# Editing an antibody Fv against a bacterial ArsR-type helix-turn-helix protein

The starting design was an antibody Fv whose heavy and light chains both met the target, a bacterial HTH ArsR-type domain-containing protein.

Target sequence: MKAKLPTEVLDQIAERFRVLAEPTRLKILNVLLGGEHTVSELVEETGLNQANVSKHLGLLRSMNFVDRRKEGLYAYYSVSDPSVGTLCDIMCGRLEAHAEEQIALLGSSD

Starting design: VH: EVQLQESGPSLVKPSQTLSLTCSVTGVPVERDEWNWIRKFPGNKFEYMGYITRYGKTSYNPSLKSRISFTRDTSKNQFYLKLNSVTTEDTATYYCAIRAGEIWGAGTTVTVSS VL: DVVMTQSPVSLPVSLGDQASISCRSSQSLLDAFGDNYLHWFLQKPGQSPKLLIYKASNRASGVPDRFSGSGSGTDFTFKISRVEAEDLGVYFCFQEFDPPYTFGGGTKLEIK

Computed backbone of the complex, before any changes:
């Protein structure tokens, strides 16, 4: 990361993190990391209602985290930003490492 | 080009289970979303539900205790079962792709003793 | 359930006339991307329904340009610029926004 970023770039970075900092949107992204889905498919995989799924897809699309392709009546959504998968791997790895440290501490202290 | 054809009984007795088959050509059944829709006498349509590419099903709540969809990828077919039918289930039944982008020819089912 | 109110129920026309059909929904059909999940079908006598217009204003493949759709939110209009004999039948609007998906009551286009 470069030493100094313009305030406008920092604001954009913050907004991207804000959009990702929502469990509902993370649930949608987690499904999409397994392949492209329509809104009805996301409804069935996530248990969210259709209006809610559509709203969150709009927010994710506005930050270029998902792509939308149309085929006839249906729109198909996919993860478009490779950083989404990378961020998930990083965060899951840190959660696993922290859990392993807690298990080791509990086992040594009894 | 996608083609759909419904098949099944034209007459079913009350309290029995209605079973219909939709035969699909032009696309593998596992690659799309499939629907059942029925038309009652008097030009009244009812959307019955869908089955997704991933095998998940969604049904009209008015039918959810009586209805199930399945599919068979080896025969390229998908199916409707409607339990405990009454005369109110008399309708023309259509299968469709992607909420009616293309419809089958329709099959008329009469529920009568 | 979203109630779809279609008018008129019957629309008598002469060949070559303009035809206009209204469809109203009890709630907005507009999604976060600006798409209205409202579709128009035609069922001719003895045939299965055929898609004419999807997402309020898009013509389906092979549909002549004399057919058009407009509207947004809760109010939608379907128009035929010049009616031909092959256009006769029953027209239905259909919402695919909020399950269970629902149809309008239909408009019969017939010769007066």
């Amino acid at each position: 990361m470069k030493a100094k970023l313009p305030t406008e770039v920092l604001d954009q970075i913050a907004e991207r993190f804000r959009v990702l900092a929502e469990p509902t949107r993370l649930k949608i992204l987690n499904v999409l990391l397994g392949g492209e889905h329509t809104v009805s498919e996301l409804v069935e995989e996530t248990g969210l209602n259709q209006a809610n799924v559509s709203k969150h897809l709009g927010l994710l699309r506005s930050m270029n985290f998902v792509d939308r392709r149309k085929e006839g009546l249906y729109a198909y959504y996919s993860v478009s930003d490779p950083s989404v998968g990378t961020l998930c791997d990083i965060m899951c790895g840190r959660l696993e490492a922290h859990a392993e440290e807690q298990i080791a501490l509990l086992g040594s202290s009894d | 080009e996608v083609q759909l054809q419904e098949s099944g009984p034209s007459l079913v007795k009350p309290s029995q289970t209605l079973s219909l088959t939709c035969s699909v050509t032009g696309v593998p059944v596992e690659r799309d979303e499939w629907n059942w829709i029925r038309k009652f006498p008097g030009n009244k349509f009812e959307y019955m539900g869908y089955i997704t590419r991933y095998g998940k099903t969604s049904y009209n709540p008015s039918l959810k205790s009586r209805i199930s969809f399945t599919r068979d990828t080896s025969k390229n077919q998908f199916y409707l079962k409607l339990n405990s039918v009454t005369t109110e289930d008399t309708a023309t039944y259509y299968c469709a792709i992607r909420a009616g982008e293309i419809w089958g020819a329709g099959t008329t089912v009469t529920v009568s003793s | 359930d979203v109630v779809m109110t279609q008018s008129p129920v019957s629309l008598p026309v002469s060949l070559g006339d303009q035809a206009s059909i209204s469809c109203r929904s009890s709630q907005s059909l507009l999604d976060a991307f600006g798409d209205n999940y409202l579709h128009w079908f035609l069922q001719k006598p003895g045939q299965s329904p055929k898609l004419l217009i999807y997402k309020a204003s898009n013509r389906a493949s092979g549909v002549p340009d004399r057919f058009s759709g407009s509207g947004s939110g809760t109010d939608f209009t379907f128009k035929i610029s010049r009616v031909e004999a092959e256009d006769l039948g029953v027209y239905f609007c259909f919402q695919e926004f909020d399950p269970p998906y629902t149809f309008g009551g239909g408009t019969k286009l017939e010769i007066k």

Binder residues carry H: or L:, numbered sequentially along each chain, and unprefixed residues are the target's. CDR-H2 lay against an acidic stretch from Glu36 to Glu45, while CDR-L1 reached basic Arg61, Arg68 and Lys70. Between them, both chains surrounded Leu73 and Tyr74, and CDR-L3 met Gln50. All structures and binding effects here are computed and would need confirming by experiment.

## 1. H:Ala99Leu

H:Ala99, in CDR-H3, packed against Tyr74. In the model, H:Ala99Leu appeared to leave the binder far worse at binding. No reliable pose emerged, possibly because the branched leucine crowded a spot that suited a methyl group.

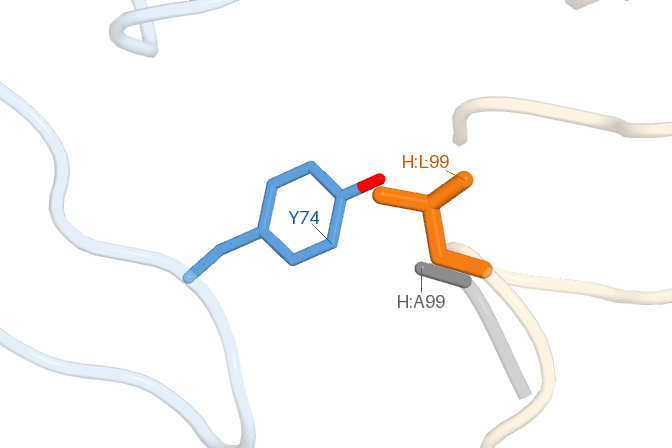
H:Ala99Leu beside target Tyr74, with the old side chain gray, the new one orange and target residues blue. The close-ups each come from a single predicted structure, whose polar contacts are dashed; the text goes by what most predictions agree on, which may be fewer bonds.

## 2. H:Glu33Leu

H:Glu33, in CDR-H1, hydrogen-bonded to Ser40 and Tyr74 and also leaned on the latter. The H:Glu33Leu variant lost much of its predicted affinity. It could not be placed confidently, and leucine's inability to accept either hydrogen bond was a likely cause.

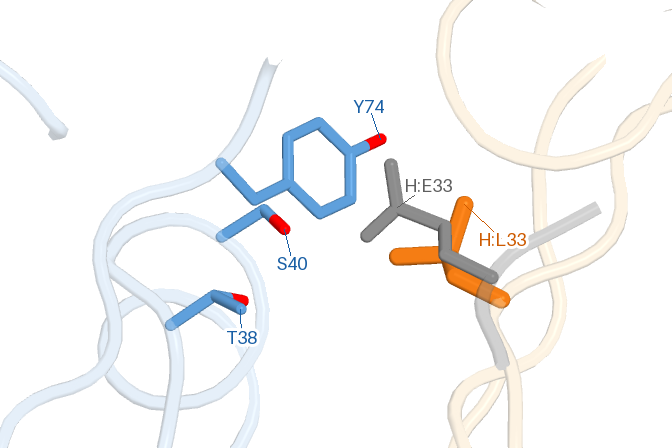
H:Glu33Leu with target Thr38, Ser40 and Tyr74.

## 3. H:Glu101Gln and L:Phe97Leu

H:Glu101 in CDR-H3 rested against Leu73, and the backbone of L:Phe97 in CDR-L3 hydrogen-bonded to Gln50. Were the binder to take on H:Glu101Gln and L:Phe97Leu, the expected result would be a loss of binding. The pose was uncertain, leaving no contacts to show whether the lost charge or the lost ring mattered.

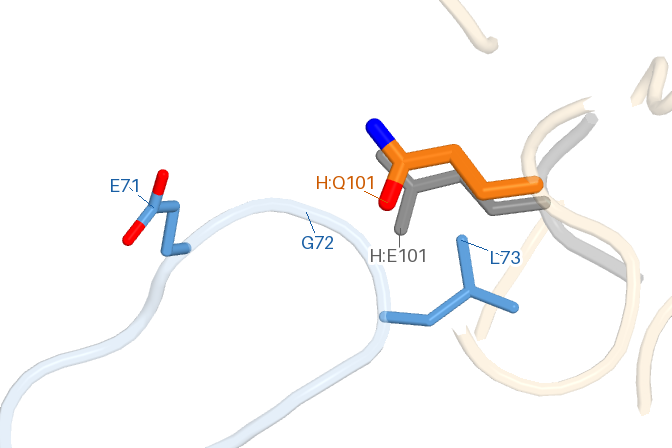
H:Glu101Gln near target Glu71, Gly72 and Leu73.

## 4. H:Thr57Ala, H:Ser58Tyr and L:Lys55Arg

H:Thr57 and H:Ser58 only grazed Glu44. L:Lys55, in CDR-L2, hydrogen-bonded to the Leu73 backbone while sitting near the like-charged Arg68. When the triple mutant was compared with the starting design, its predicted binding was judged better, and it became the running best.

L:Arg55 bonded to the backbones of both Gly72 and Leu73, though it now lay near positive Lys70. Both heavy-chain positions stayed marginal. Arginine's extra hydrogen-bond donors plausibly suited this loop, but the three edits were not separated.

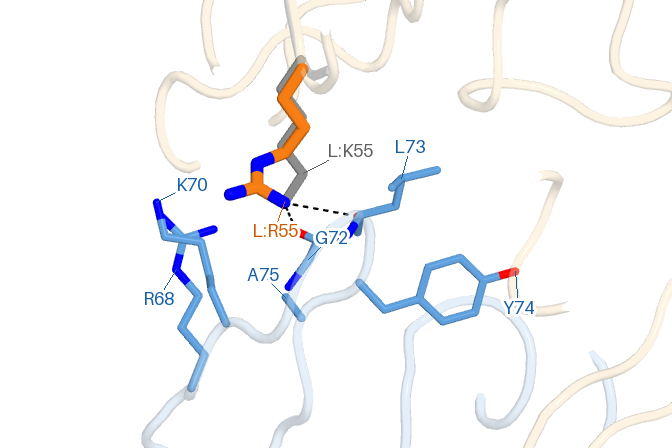
L:Lys55Arg with target Arg68, Lys70, Gly72 and Leu73.

## 5. H:Lys56Leu, H:Ala57Trp and L:Tyr101His

H:Lys56 lay along Glu44 and formed a salt bridge with Glu45, H:Ala57 brushed Glu44, and L:Tyr101 hydrogen-bonded to Gln50. The binder bearing all three edits underperformed the running best by a wide predicted margin. No dependable pose resulted. Removing a positive charge beside the acidic helix could have hurt, as could the added bulk or the change at Gln50.

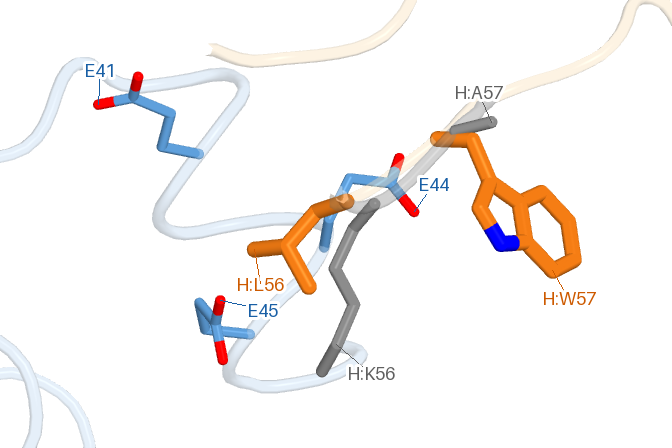
H:Lys56Leu and H:Ala57Trp, laid onto the earlier design's pose, near target Glu41, Glu44 and Glu45.

## 6. H:Tyr54Phe

H:Tyr54, in CDR-H2, packed against His37 and Glu41 and hydrogen-bonded to the Glu36 backbone. H:Tyr54Phe, when placed in the running best, left modelled binding about where it was, and was not kept. The ring retained its packing, while that hydrogen bond and the neighboring H:Arg53 salt bridge to Glu36 disappeared. The hydroxyl therefore seemed dispensable.

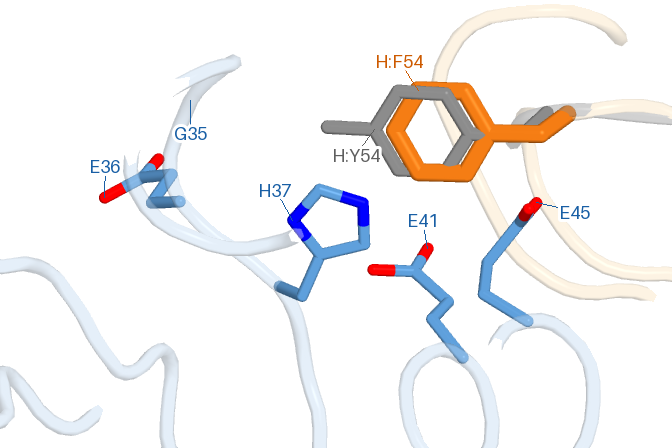
H:Tyr54Phe with target Glu36, His37 and Glu41.

## 7. L:Phe33Glu and L:Asp98Pro

L:Phe33, in CDR-L1, lay against Leu57, Gly58, Arg61, Arg68 and Tyr77, whereas L:Asp98 hardly reached Gln50. In the model, the two edits appeared to make the binder better at binding, and both were carried forward.

L:Glu33 formed salt bridges with Arg61 and Arg68 and a hydrogen bond to the Gly58 backbone. An acid probably complemented those arginines better than a ring did. However, L:Pro98, though still peripheral, may have contributed by shaping CDR-L3, where L:Phe97 traded its hydrogen bond for packing against Gln50 and Ala51.

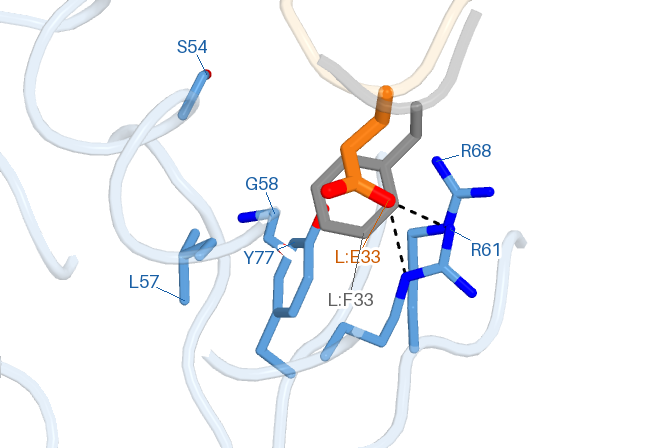
L:Phe33Glu with target Gly58, Arg61, Arg68 and Tyr77.

## 8. H:Tyr50Trp and L:His39Leu

H:Tyr50, in CDR-H2, packed against Ser40 and Glu44 and hydrogen-bonded to Glu44, while L:His39 touched Leu73. The variant with both edits lost predicted affinity heavily. Its placement was unreliable. Tryptophan is larger and lacks tyrosine's hydroxyl, so it may have fitted the helix poorly, but the leucine could also have been responsible.

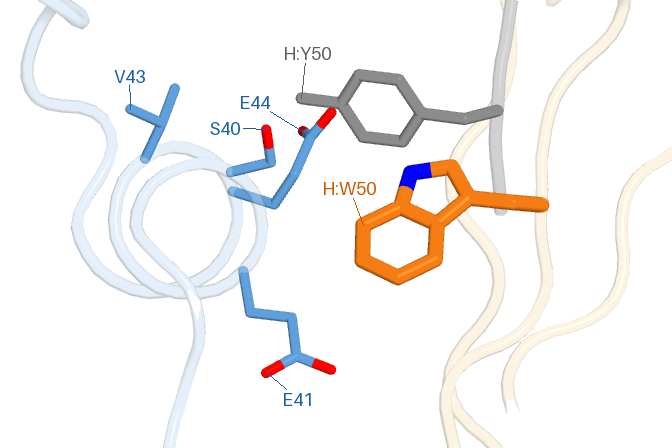
H:Tyr50Trp with target Ser40, Glu41, Val43 and Glu44.

## 9. H:Lys56Asp and H:Arg98Lys

H:Lys56 paired with Glu45 and lay along Glu44, and H:Arg98 in CDR-H3 packed against Tyr74. Were the binder to adopt these edits, the predicted result would be weaker binding.

H:Lys98 kept its packing and gained a salt bridge to Glu71, but H:Asp56 put a negative charge beside Glu45, and L:Glu96 lost its hydrogen bond to Tyr74. Repulsion at the acidic helix was a reasonable suspect, though it was not tested alone.

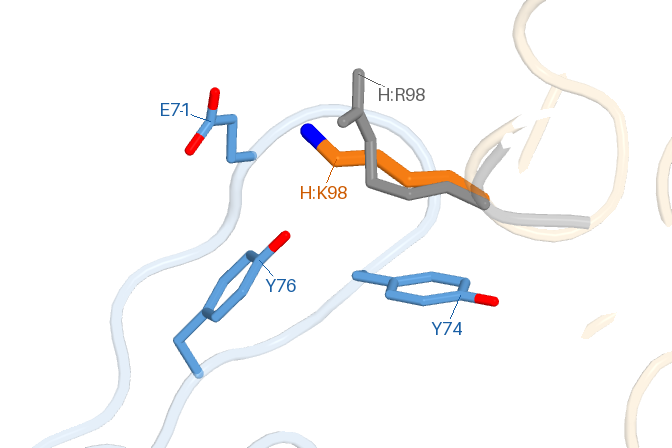
H:Arg98Lys with target Glu71, Tyr74 and Tyr76.

## 10. L:Arg55Lys and L:Tyr101Gly

L:Arg55 bonded to the Gly72 backbone and rested against Lys70 despite their like charges. L:Tyr101 by now only skimmed Ser40 and Gln50. Set against the running best, the double mutant's computed binding was judged far worse, and it gave no trustworthy pose. Since the starting design had accommodated L:Lys55, suspicion leaned toward the glycine, which may have left CDR-L3 poorly supported.

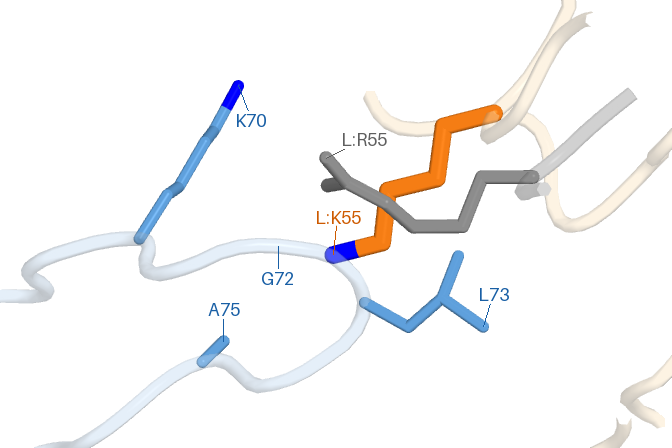
L:Arg55Lys with target Lys70, Gly72 and Leu73.

## 11. H:Ala99Leu on the updated design

H:Ala99 still packed against Tyr74. The binder bearing H:Ala99Leu was predicted to underperform the running best. This time leucine was modelled against Tyr74, but L:Glu96 lost its hydrogen bond to that residue and H:Arg53 its packing on Glu41. Together with mutant 1, this suggested that extra bulk here disturbed the surrounding fit.

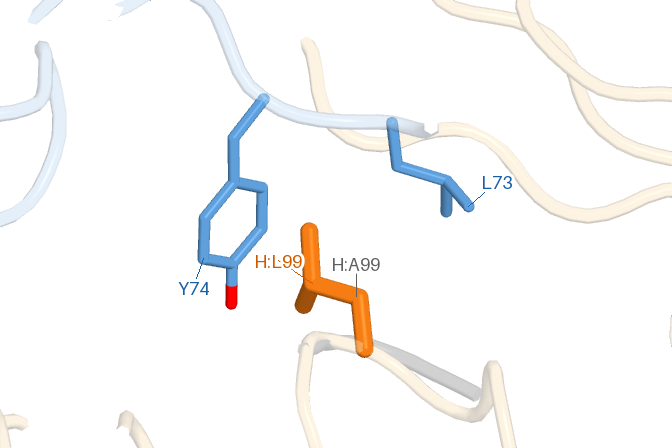
H:Ala99Leu with target Leu73 and Tyr74.

## 12. H:Tyr50Trp and L:Asp35Glu

H:Tyr50 held Ser40 and Glu44, and L:Asp35 in CDR-L1 formed salt bridges with Arg68 and Lys70. These edits, when placed in the running best, shifted predicted binding sharply for the worse. With no credible pose, the effect of lengthening the acid could not be told apart from that of enlarging the ring.

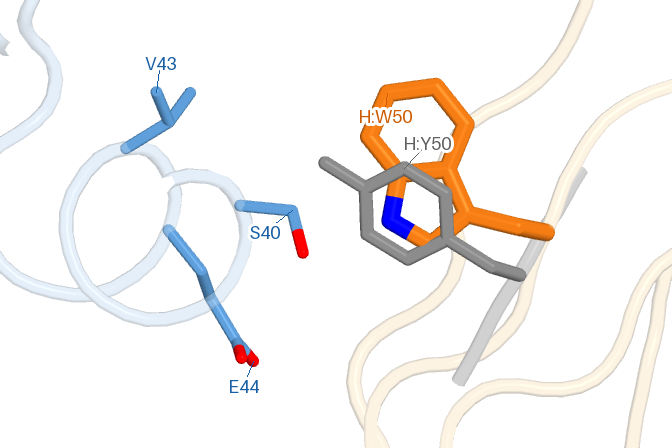
H:Tyr50Trp with target Ser40, Val43 and Glu44.

## 13. H:Tyr50Trp and L:Pro99Asp

H:Tyr50 had the same contacts, and L:Pro99 in CDR-L3 sat against Gln50. In the model, this pair appeared to leave the binder far worse at binding, with an unresolved pose. H:Trp50 had now featured in three large losses with different partners, making it the likely common cause, although it was never tried alone.

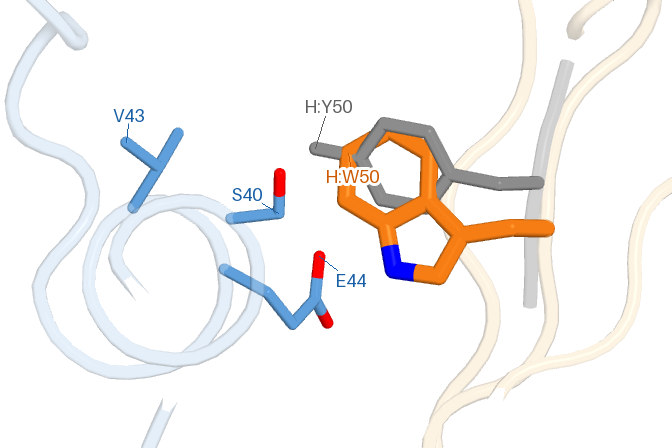
H:Tyr50Trp beside target Ser40, Val43 and Glu44.

## 14. L:Glu96Ser and L:Pro99Ala

L:Glu96 hydrogen-bonded to Tyr74 and, through its backbone, to Gln50, against which L:Pro99 packed. The variant with both edits gained predicted affinity and became the running best.

L:Ser96 gave up the Tyr74 bond but kept the one to Gln50, and L:Ala99 added a second backbone bond there. Replacing proline frees a backbone NH, which may have helped. Around Arg68, L:Asp31 gained a salt bridge and L:Tyr37 a hydrogen bond, while L:Glu33 lost its salt bridge. The benefit could not be assigned to either edit.

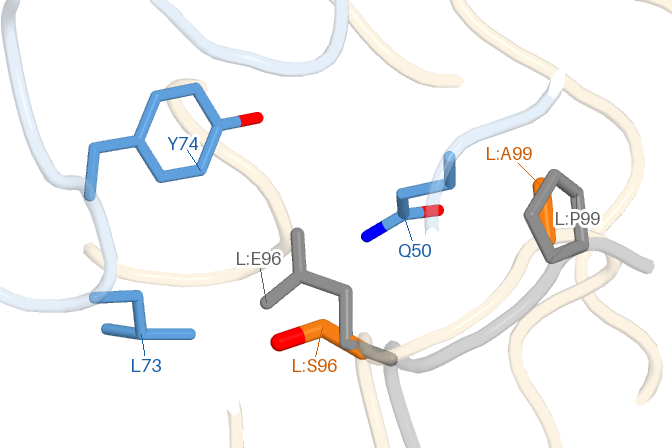
L:Glu96Ser and L:Pro99Ala with target Gln50, Leu73 and Tyr74.

## 15. L:Tyr37His

L:Tyr37, in CDR-L1, hydrogen-bonded to Arg68. Were the binder to take on L:Tyr37His, the expected result would be an improvement in binding, so the edit was kept.

L:His37 merely brushed Leu73, and the L:Asp31 salt bridge to Arg68 vanished. Elsewhere, H:Arg53 gained a backbone hydrogen bond to Glu41 and packing against Tyr76, and L:Ala32 met Lys55. The local contacts did not explain the gain, though a smaller ring may have let the complex settle differently.

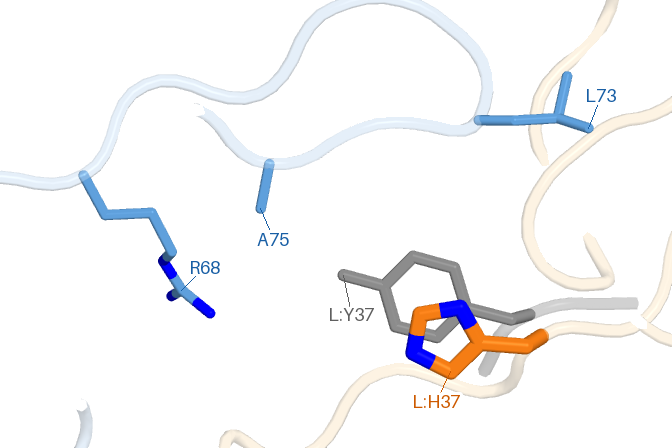
L:Tyr37His with target Arg68, Leu73 and Ala75.

## The overall best design

Mutant 15 was the overall best, with a confidently modelled interface and far better predicted binding than the start. It carried H:Thr57Ala, H:Ser58Tyr, L:Phe33Glu, L:Tyr37His, L:Lys55Arg, L:Glu96Ser, L:Asp98Pro and L:Pro99Ala.

Final design: VH: EVQLQESGPSLVKPSQTLSLTCSVTGVPVERDEWNWIRKFPGNKFEYMGYITRYGKAYYNPSLKSRISFTRDTSKNQFYLKLNSVTTEDTATYYCAIRAGEIWGAGTTVTVSS VL: DVVMTQSPVSLPVSLGDQASISCRSSQSLLDAEGDNHLHWFLQKPGQSPKLLIYRASNRASGVPDRFSGSGSGTDFTFKISRVEAEDLGVYFCFQSFPAPYTFGGGTKLEIK

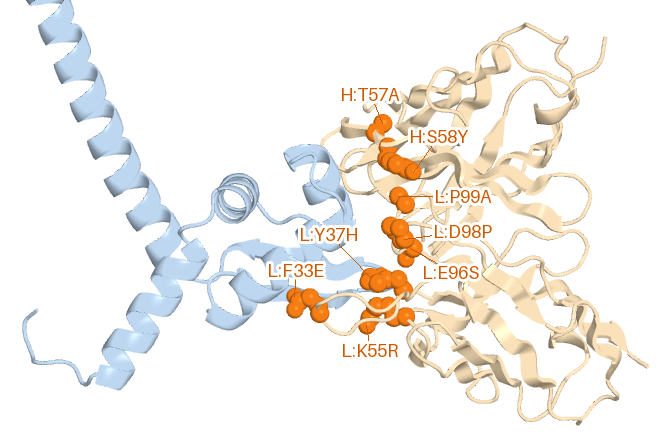
The final complex, with the target pale blue, the binder pale orange and side chains differing from the start as orange spheres.

## What this target wants from a binder

The predictions favored matching charge on both flanks. Positive H:Arg53 and H:Lys56 faced Glu36, Glu41 and Glu45, while acidic L:Glu33 and L:Asp35 faced Arg61, Arg68 and Lys70. Beside the acidic helix, they favored tyrosine at H:50 and an aromatic ring, with or without its hydroxyl, at H:54.

In the center, Tyr74 was best served by a hydrogen-bond acceptor at H:33, packing from H:Arg98 and a small residue at H:99. Leu73 was cradled by H:Glu101, L:His39, L:Leu51 and L:Tyr54, with L:Arg55 bonding to the adjacent backbone. The favored CDR-L3 had small residues at L:96 and L:99 and offered its backbone to Gln50, and histidine was preferred over tyrosine at L:37.

The clearest things to avoid were leucine at H:33 or H:99. On evidence from combined edits only, the predictions also disfavored tryptophan at H:50, losing the positive charge at H:56 and replacing L:Tyr101.